# Substitutions in a minibinder against a DinB-like protein

The target was a DinB-like domain-containing protein from Bacteroidota.

Target sequence: MTALAKPITGAYPMYFDNYISLVKGEHIYEELYQSYMDTMDLVTSLDLETLHLRYAEGKWTILDILQHIMDAERIFCYRALCFARMENVALPGFDENEYVVAGKATVRNINDMVREFSLLRASTIELFKSFTVEMLDSTGNANGKEVTPRAILFAILGHEIHHRNIIQQRYMNV

Starting binder sequence: MTEDERLDAIDTPFIARQERKLAELERKAAAGGPYREGYESQAGFTANMIATLRAFIEERERRRQQ

This is the structural model for those sequences.
Amino acid sequence: MTALAKPITGAYPMYFDNYISLVKGEHIYEELYQSYMDTMDLVTSLDLETLHLRYAEGKWTILDILQHIMDAERIFCYRALCFARMENVALPGFDENEYVVAGKATVRNINDMVREFSLLRASTIELFKSFTVEMLDSTGNANGKEVTPRAILFAILGHEIHHRNIIQQRYMNV
Amino acid sequence: MTEDERLDAIDTPFIARQERKLAELERKAAAGGPYREGYESQAGFTANMIATLRAFIEERERRRQQ
């Protein structure tokens, strides 16, 4: 169980490529754990002023980004669960900007957010470990696109890395 | 590397960074002022997380010695 194969290039929606291409993929569950630790280390190293920074008008704060990482991971896990259970109904997309506005991450306690993320990542790892190979490759429809739980697993990690890179590039060089 | 060794390689440097953060939080709390209780709360959370991760490292080490 030390290696779970990365999805074949093109075996997922085009927009997933930006996320999956960031993933090494040799030991996906250890990489998920490492990446969660890297994100936690990053956000707990920042003062409140930086956590609340918008690098330009209308842009998300780092707290908004952390909330978005968690929201997206939950939604991806829901989709992966449904497809592993042979769900035939197309699942909807979500409007991430509306979720960030409604989520009001800037009024949350960072310790509560960090605790939430640790529990969520542990749940994600256990969920995917419970899937058979057939479940991991069970194609479903999300937001009008065909996708498998395997692709979703790697996209969860790549999506987190993508946003961590944004924090480092946009918020810490100001 | 074994899985346990890879997990230790992740946990050990993270613990070291969190220990430095804990020391800073404790200094800020000791200095007093209007944010003392917030620093104490963050320090308590950080200390508990460090203790949890150390317990996992110790358990993995015990398994290796059997």

All structures and effects on binding are a model's predictions, presumably reasonable but not measured.

## 1. Q18T

Q18T, in the binder's first helix, ranked about level with the starting design, which remained the reference. The glutamine had only grazed target D41 and T44, and the shorter threonine made no consistent contact. Elsewhere, binder K21 gained packing against target D41, and binder S41 a hydrogen bond to target N111, without a net benefit.

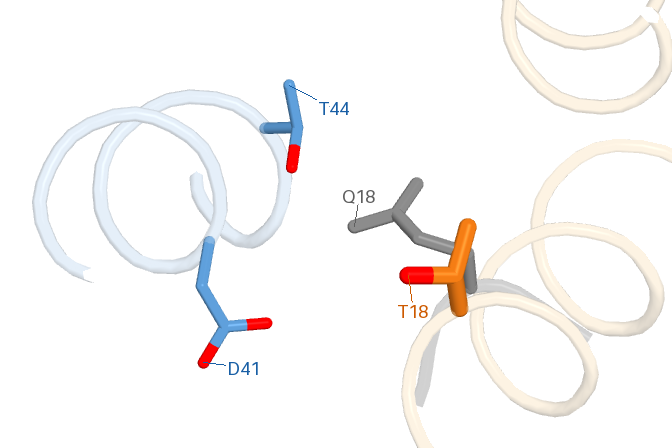
Q18T is shown beside target D41 and T44, with the old side chain gray, the new one orange and target residues blue. The close-ups each come from a single predicted structure, whose polar contacts are dashed; the text counts only contacts that most of the models share.

## 2. Q42L

With Q42L, in the second helix, the modelled interface improved greatly. The glutamine had made marginal contact with target I110 and N111, whereas leucine packed against target T44 and V114, nonpolar surface that probably suited it better than a polar amide. Binder K28 also gained a salt bridge to target D47, and binder Y35 settled against target L48 and E49, although binder F45 left target N111. This mutant became the reference.

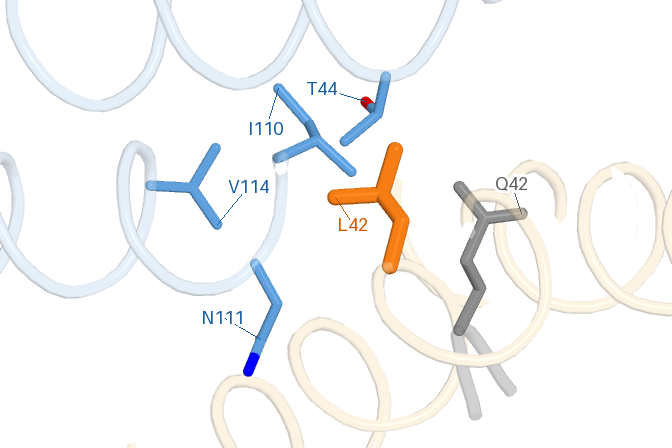
Q42L is shown with target T44, I110, N111 and V114.

## 3. M49K

The predicted effect of M49K, in the second helix, was strongly negative, and it was not kept. The methionine had only brushed target Y36, yet with lysine the model could not place the binder reliably. So light a contact does not explain the loss, though a charge may have been costly in a partly enclosed position.

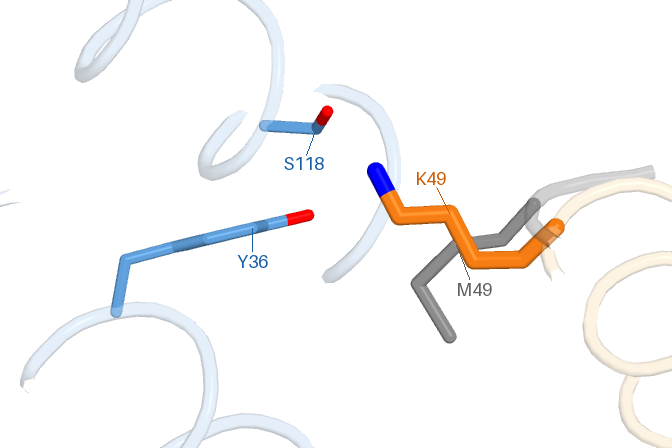
M49K is shown with target Y36 and S118.

## 4. L42I

L42I ranked far lower than the reference and was discarded. Leucine had rested on target T44 and V114, while isoleucine lay against target I110 instead. Binder F45 regained target N111, but the first helix lost the packing of F14 on target M40 and the contacts of Q18 and K21 with target T44. As the two residues are isomers, shape seemed to matter: branching next to the backbone may have shifted how the binder sat.

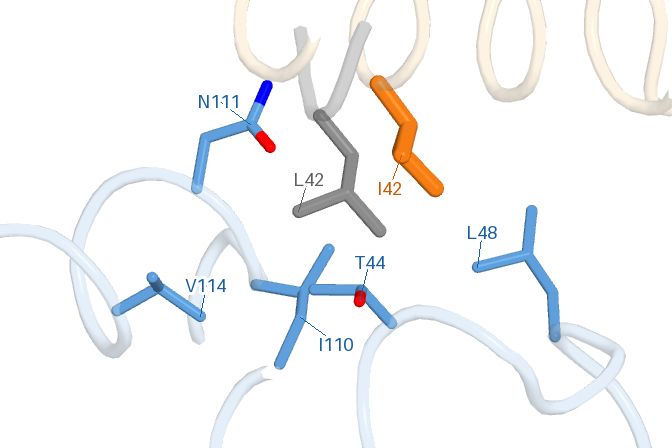
L42I is shown with target T44, L48, I110, N111 and V114.

## 5. D11F

D11F, in the first helix, had a neutral predicted effect, so the reference stood. The aspartate had packed against target Y33 and hydrogen-bonded to it. Phenylalanine gave up that bond but lay against both Y33 and target M37. Binder E3 gained a salt bridge to target K129 and binder L42 reached target I110, while binder I10 and L53 lost target Y33 and M37, respectively. These gains and losses apparently cancelled.

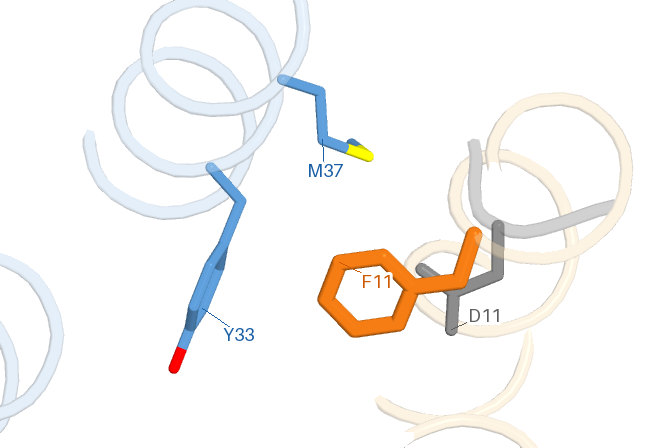
D11F is shown with target Y33 and M37.

## 6. L53I

The modelled interface improved with L53I, in the second helix, and this mutant became the reference. Both side chains packed against target M37, a flexible nonpolar partner suited to either. Binder L42 added a contact with target I110, and binder E3 lost one with target M1. A subtle adjustment of fit was plausible, but the contacts offered no clear cause.

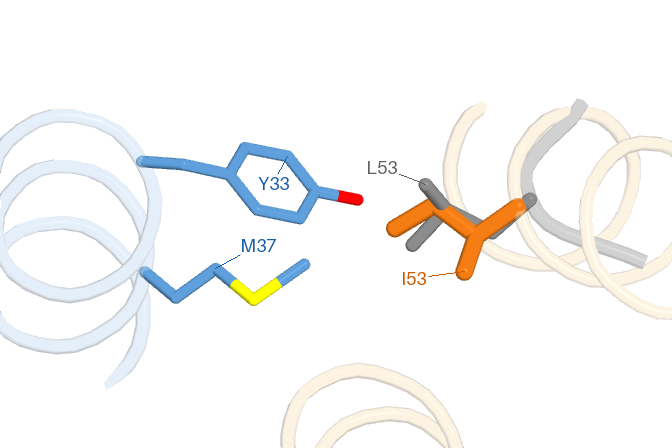
L53I is shown with target Y33 and M37.

## 7. E24R

E24R, in the first helix, ranked lower and was not retained. The glutamate had no lasting contact with the target. Arginine formed a salt bridge with target D47 and a hydrogen bond to the backbone of target S45, and binder K21 gained a hydrogen bond to target T44. However, binder F14 lost target M40, binder I53 lost target M37, and binder Q18 no longer hydrogen-bonded to target T44. The new polar contacts seemed to come at the expense of more valuable central packing.

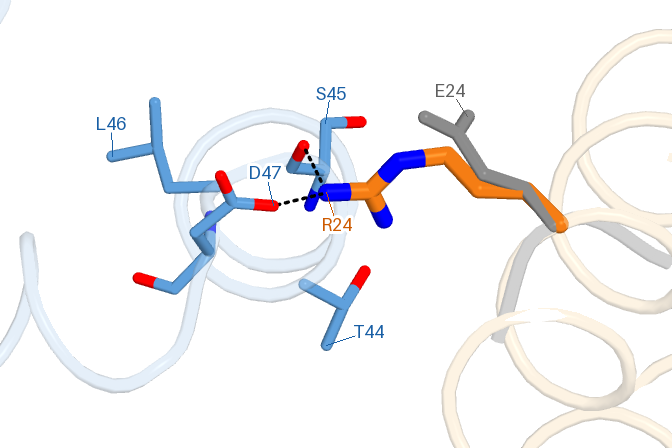
E24R is shown with target T44, S45, L46 and D47.

## 8. M49K

M49K, now in the reference carrying Q42L and L53I, ranked far lower and was dropped. Here the methionine had packed against target M40, and the lysine mutant yielded no dependable binding arrangement. This was consistent with a nonpolar setting that poorly accommodated a charged amine.

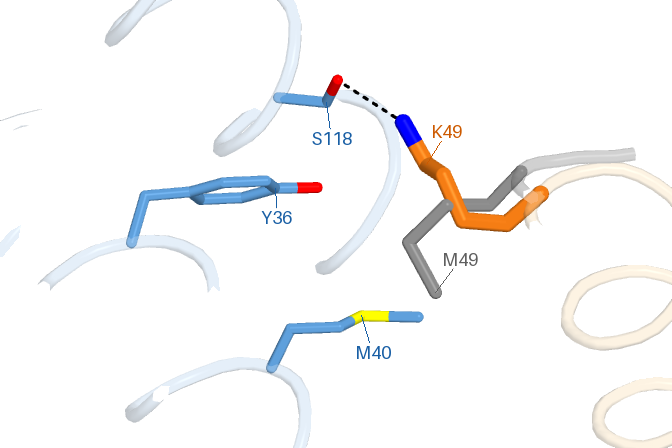
M49K is shown with target Y36, M40 and S118.

## 9. K21V

Under K21V, in the first helix, the modelled interface deteriorated sharply, and the lysine was kept. It had formed a salt bridge with target D41, hydrogen-bonded to that residue's backbone and packed along target T44 and S45. The mutant's position on the target was uncertain. Valine, short and uncharged, presumably could supply neither the reach nor the polar bonds.

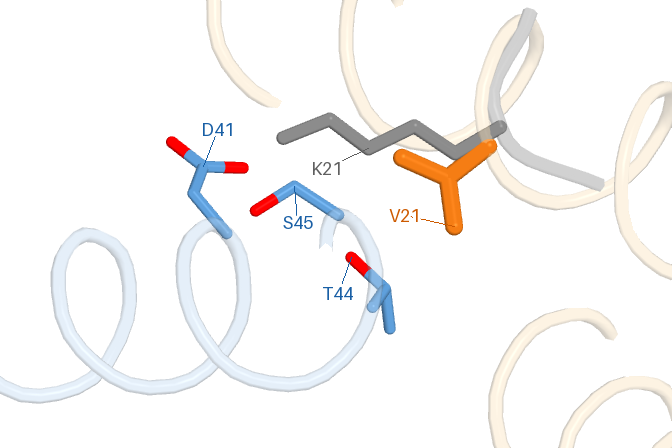
K21V is overlaid on the reference pose with target D41, T44 and S45.

## 10. Y35R

Y35R, in the loop between the binder's helices, had a strongly negative predicted effect and was set aside. The tyrosine had lain against target L48, E49 and H52. Although arginine could in principle pair with E49, the model found no convincing complex. The patch appeared to favor a broad aromatic ring over a flexible, charged chain.

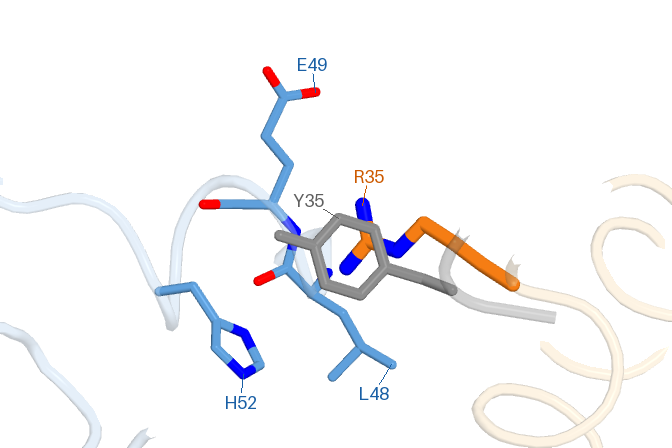
Y35R is overlaid on the reference pose with target L48, E49 and H52.

## 11. R6S

The mutant with R6S, early in the first helix, ranked far below the reference and was not adopted. Arginine had packed against target H27 and E30 and formed a salt bridge with the latter, whereas serine hardly reached E30. Binder I53 also lost target M37. Binder E3 was no longer close to the like-charged E30, but any relief was insufficient, suggesting that the arginine anchored this end of the helix.

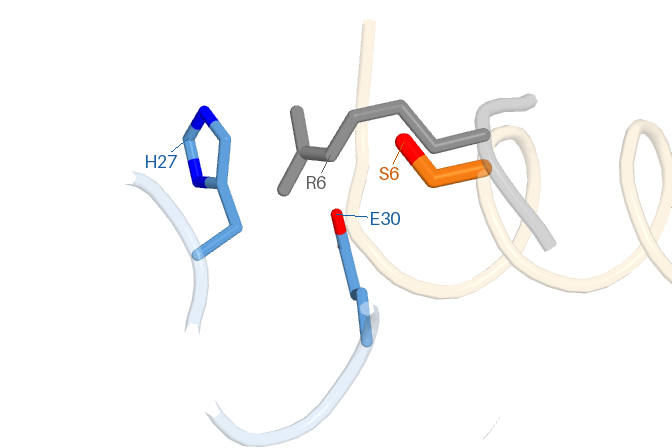
R6S is shown with target H27 and E30.

## 12. R17Y

R17Y, in the first helix, caused the modelled interface to deteriorate severely, so the reference was unchanged. The arginine had formed a salt bridge with target D41, and without it no well-defined placement emerged. Tyrosine can donate a hydrogen bond, but its neutral, rigid ring was probably a poor substitute for a positive charge facing the aspartate.

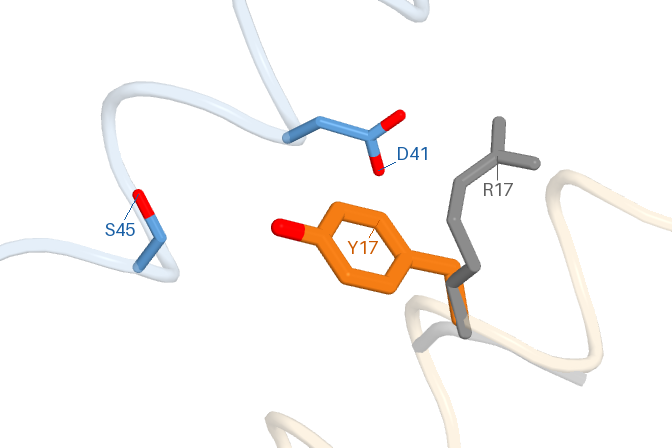
R17Y is overlaid on the reference pose with target D41 and S45.

## 13. R17I

R17I ranked far lower and was not carried forward. Isoleucine could not reproduce the salt bridge to target D41, and the binder's placement was again unreliable. That aromatic and aliphatic replacements fared alike pointed to the lost charge pair as the likely common cause.

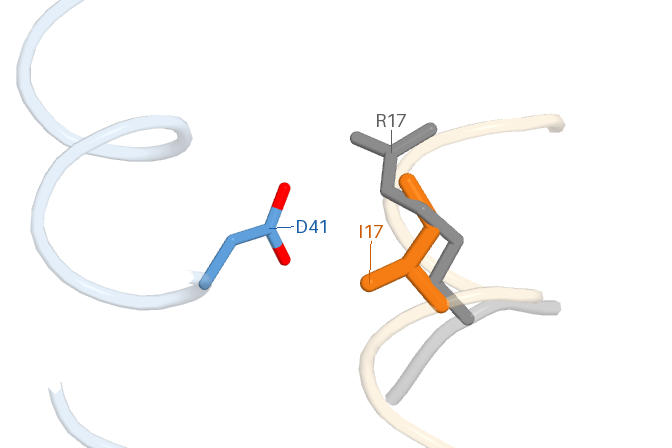
R17I is overlaid on the reference pose with target D41.

## 14. K21Y

For K21Y the predicted effect was strongly negative, and lysine stayed. The model gave no trustworthy complex in which to look for replacements for the lysine's contacts with target D41, T44 and S45. Since both a small valine and a large tyrosine had fared badly, bulk alone seemed less important than a flexible, positively charged side chain.

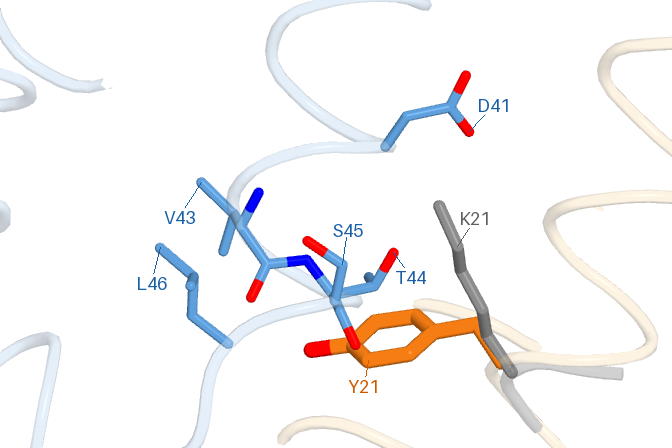
K21Y is overlaid on the reference pose with target D41, V43, T44, S45 and L46.

## 15. T46V

T46V, in the second helix, had a positive predicted effect and gave a new reference. Threonine and valine both made only glancing contact with target T44, so the contacts did not account for the gain. Exchanging a hydroxyl for a methyl preserves the shape while removing polarity, which may have helped packing within the binder.

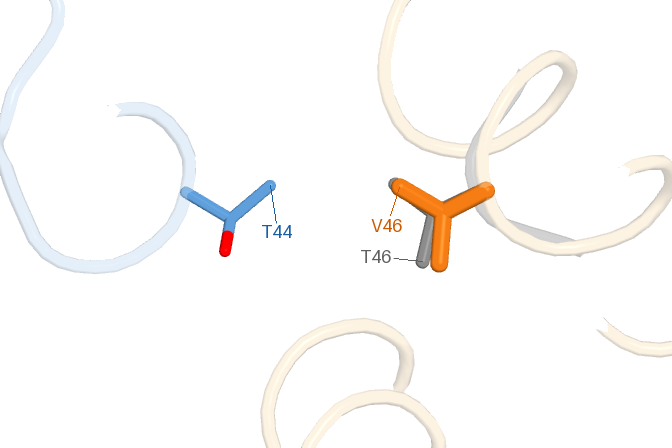
T46V is shown with target T44.

## 16. M49K

Introduced into the reference that now included T46V, M49K ranked lower and was not kept. The methionine had lightly touched target Y36. This time the complex was well enough defined to show lysine packing against Y36 and hydrogen-bonding to target S118. The penalty was smaller than before, but these contacts presumably did not repay the cost of partly burying a charge.

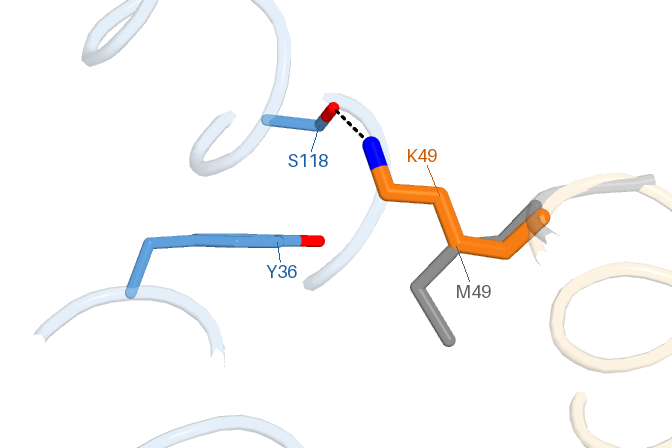
M49K is shown with target Y36 and S118.

## Resulting design and target preferences

The best design carried Q42L, T46V and L53I. It ranked far higher than the starting design, and its interface was predicted with confidence.

Final binder sequence: MTEDERLDAIDTPFIARQERKLAELERKAAAGGPYREGYESLAGFVANMIATIRAFIEERERRRQQ

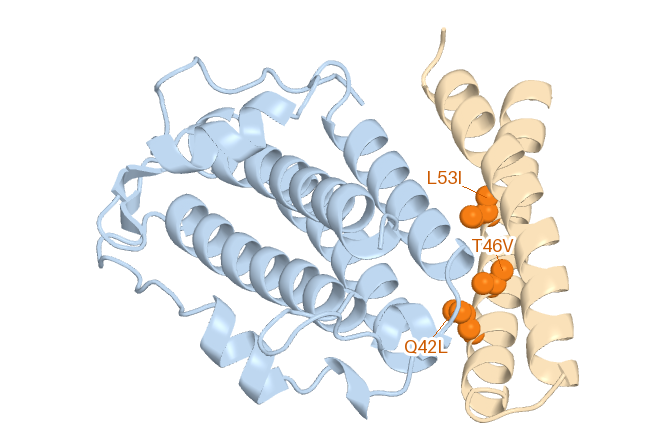
The whole final complex is shown with the target pale blue, the binder pale orange and the side chains that differ from the start as orange spheres.

The predictions favored a nonpolar center. Binder L7, I10 and F14 covered target Y33, M37 and M40, while binder L42 and F45 met target I110, V114 and R115. Position 42 did best with leucine, well ahead of glutamine or isoleucine. Valine at 46 and isoleucine at 53 were preferred, although neither made a firm target contact in the final model. Binder positions 11 and 18 each tolerated the one replacement tried.

Around this center, the predictions favored long, positive side chains facing the target's acidic residues: binder R6 at target E30, and binder R17 and K21 near target D41, with K21 lying along target T44 and S45. Binder K28 paired with target D47 but was not varied. The aromatic binder Y35 was favored against target L48, E49 and H52.

The changes to avoid, by these predictions, were uncharged replacements at binder positions 6, 17 and 21, arginine at 35, lysine at 49, and a new peripheral salt bridge that came at the cost of central packing, as with E24R.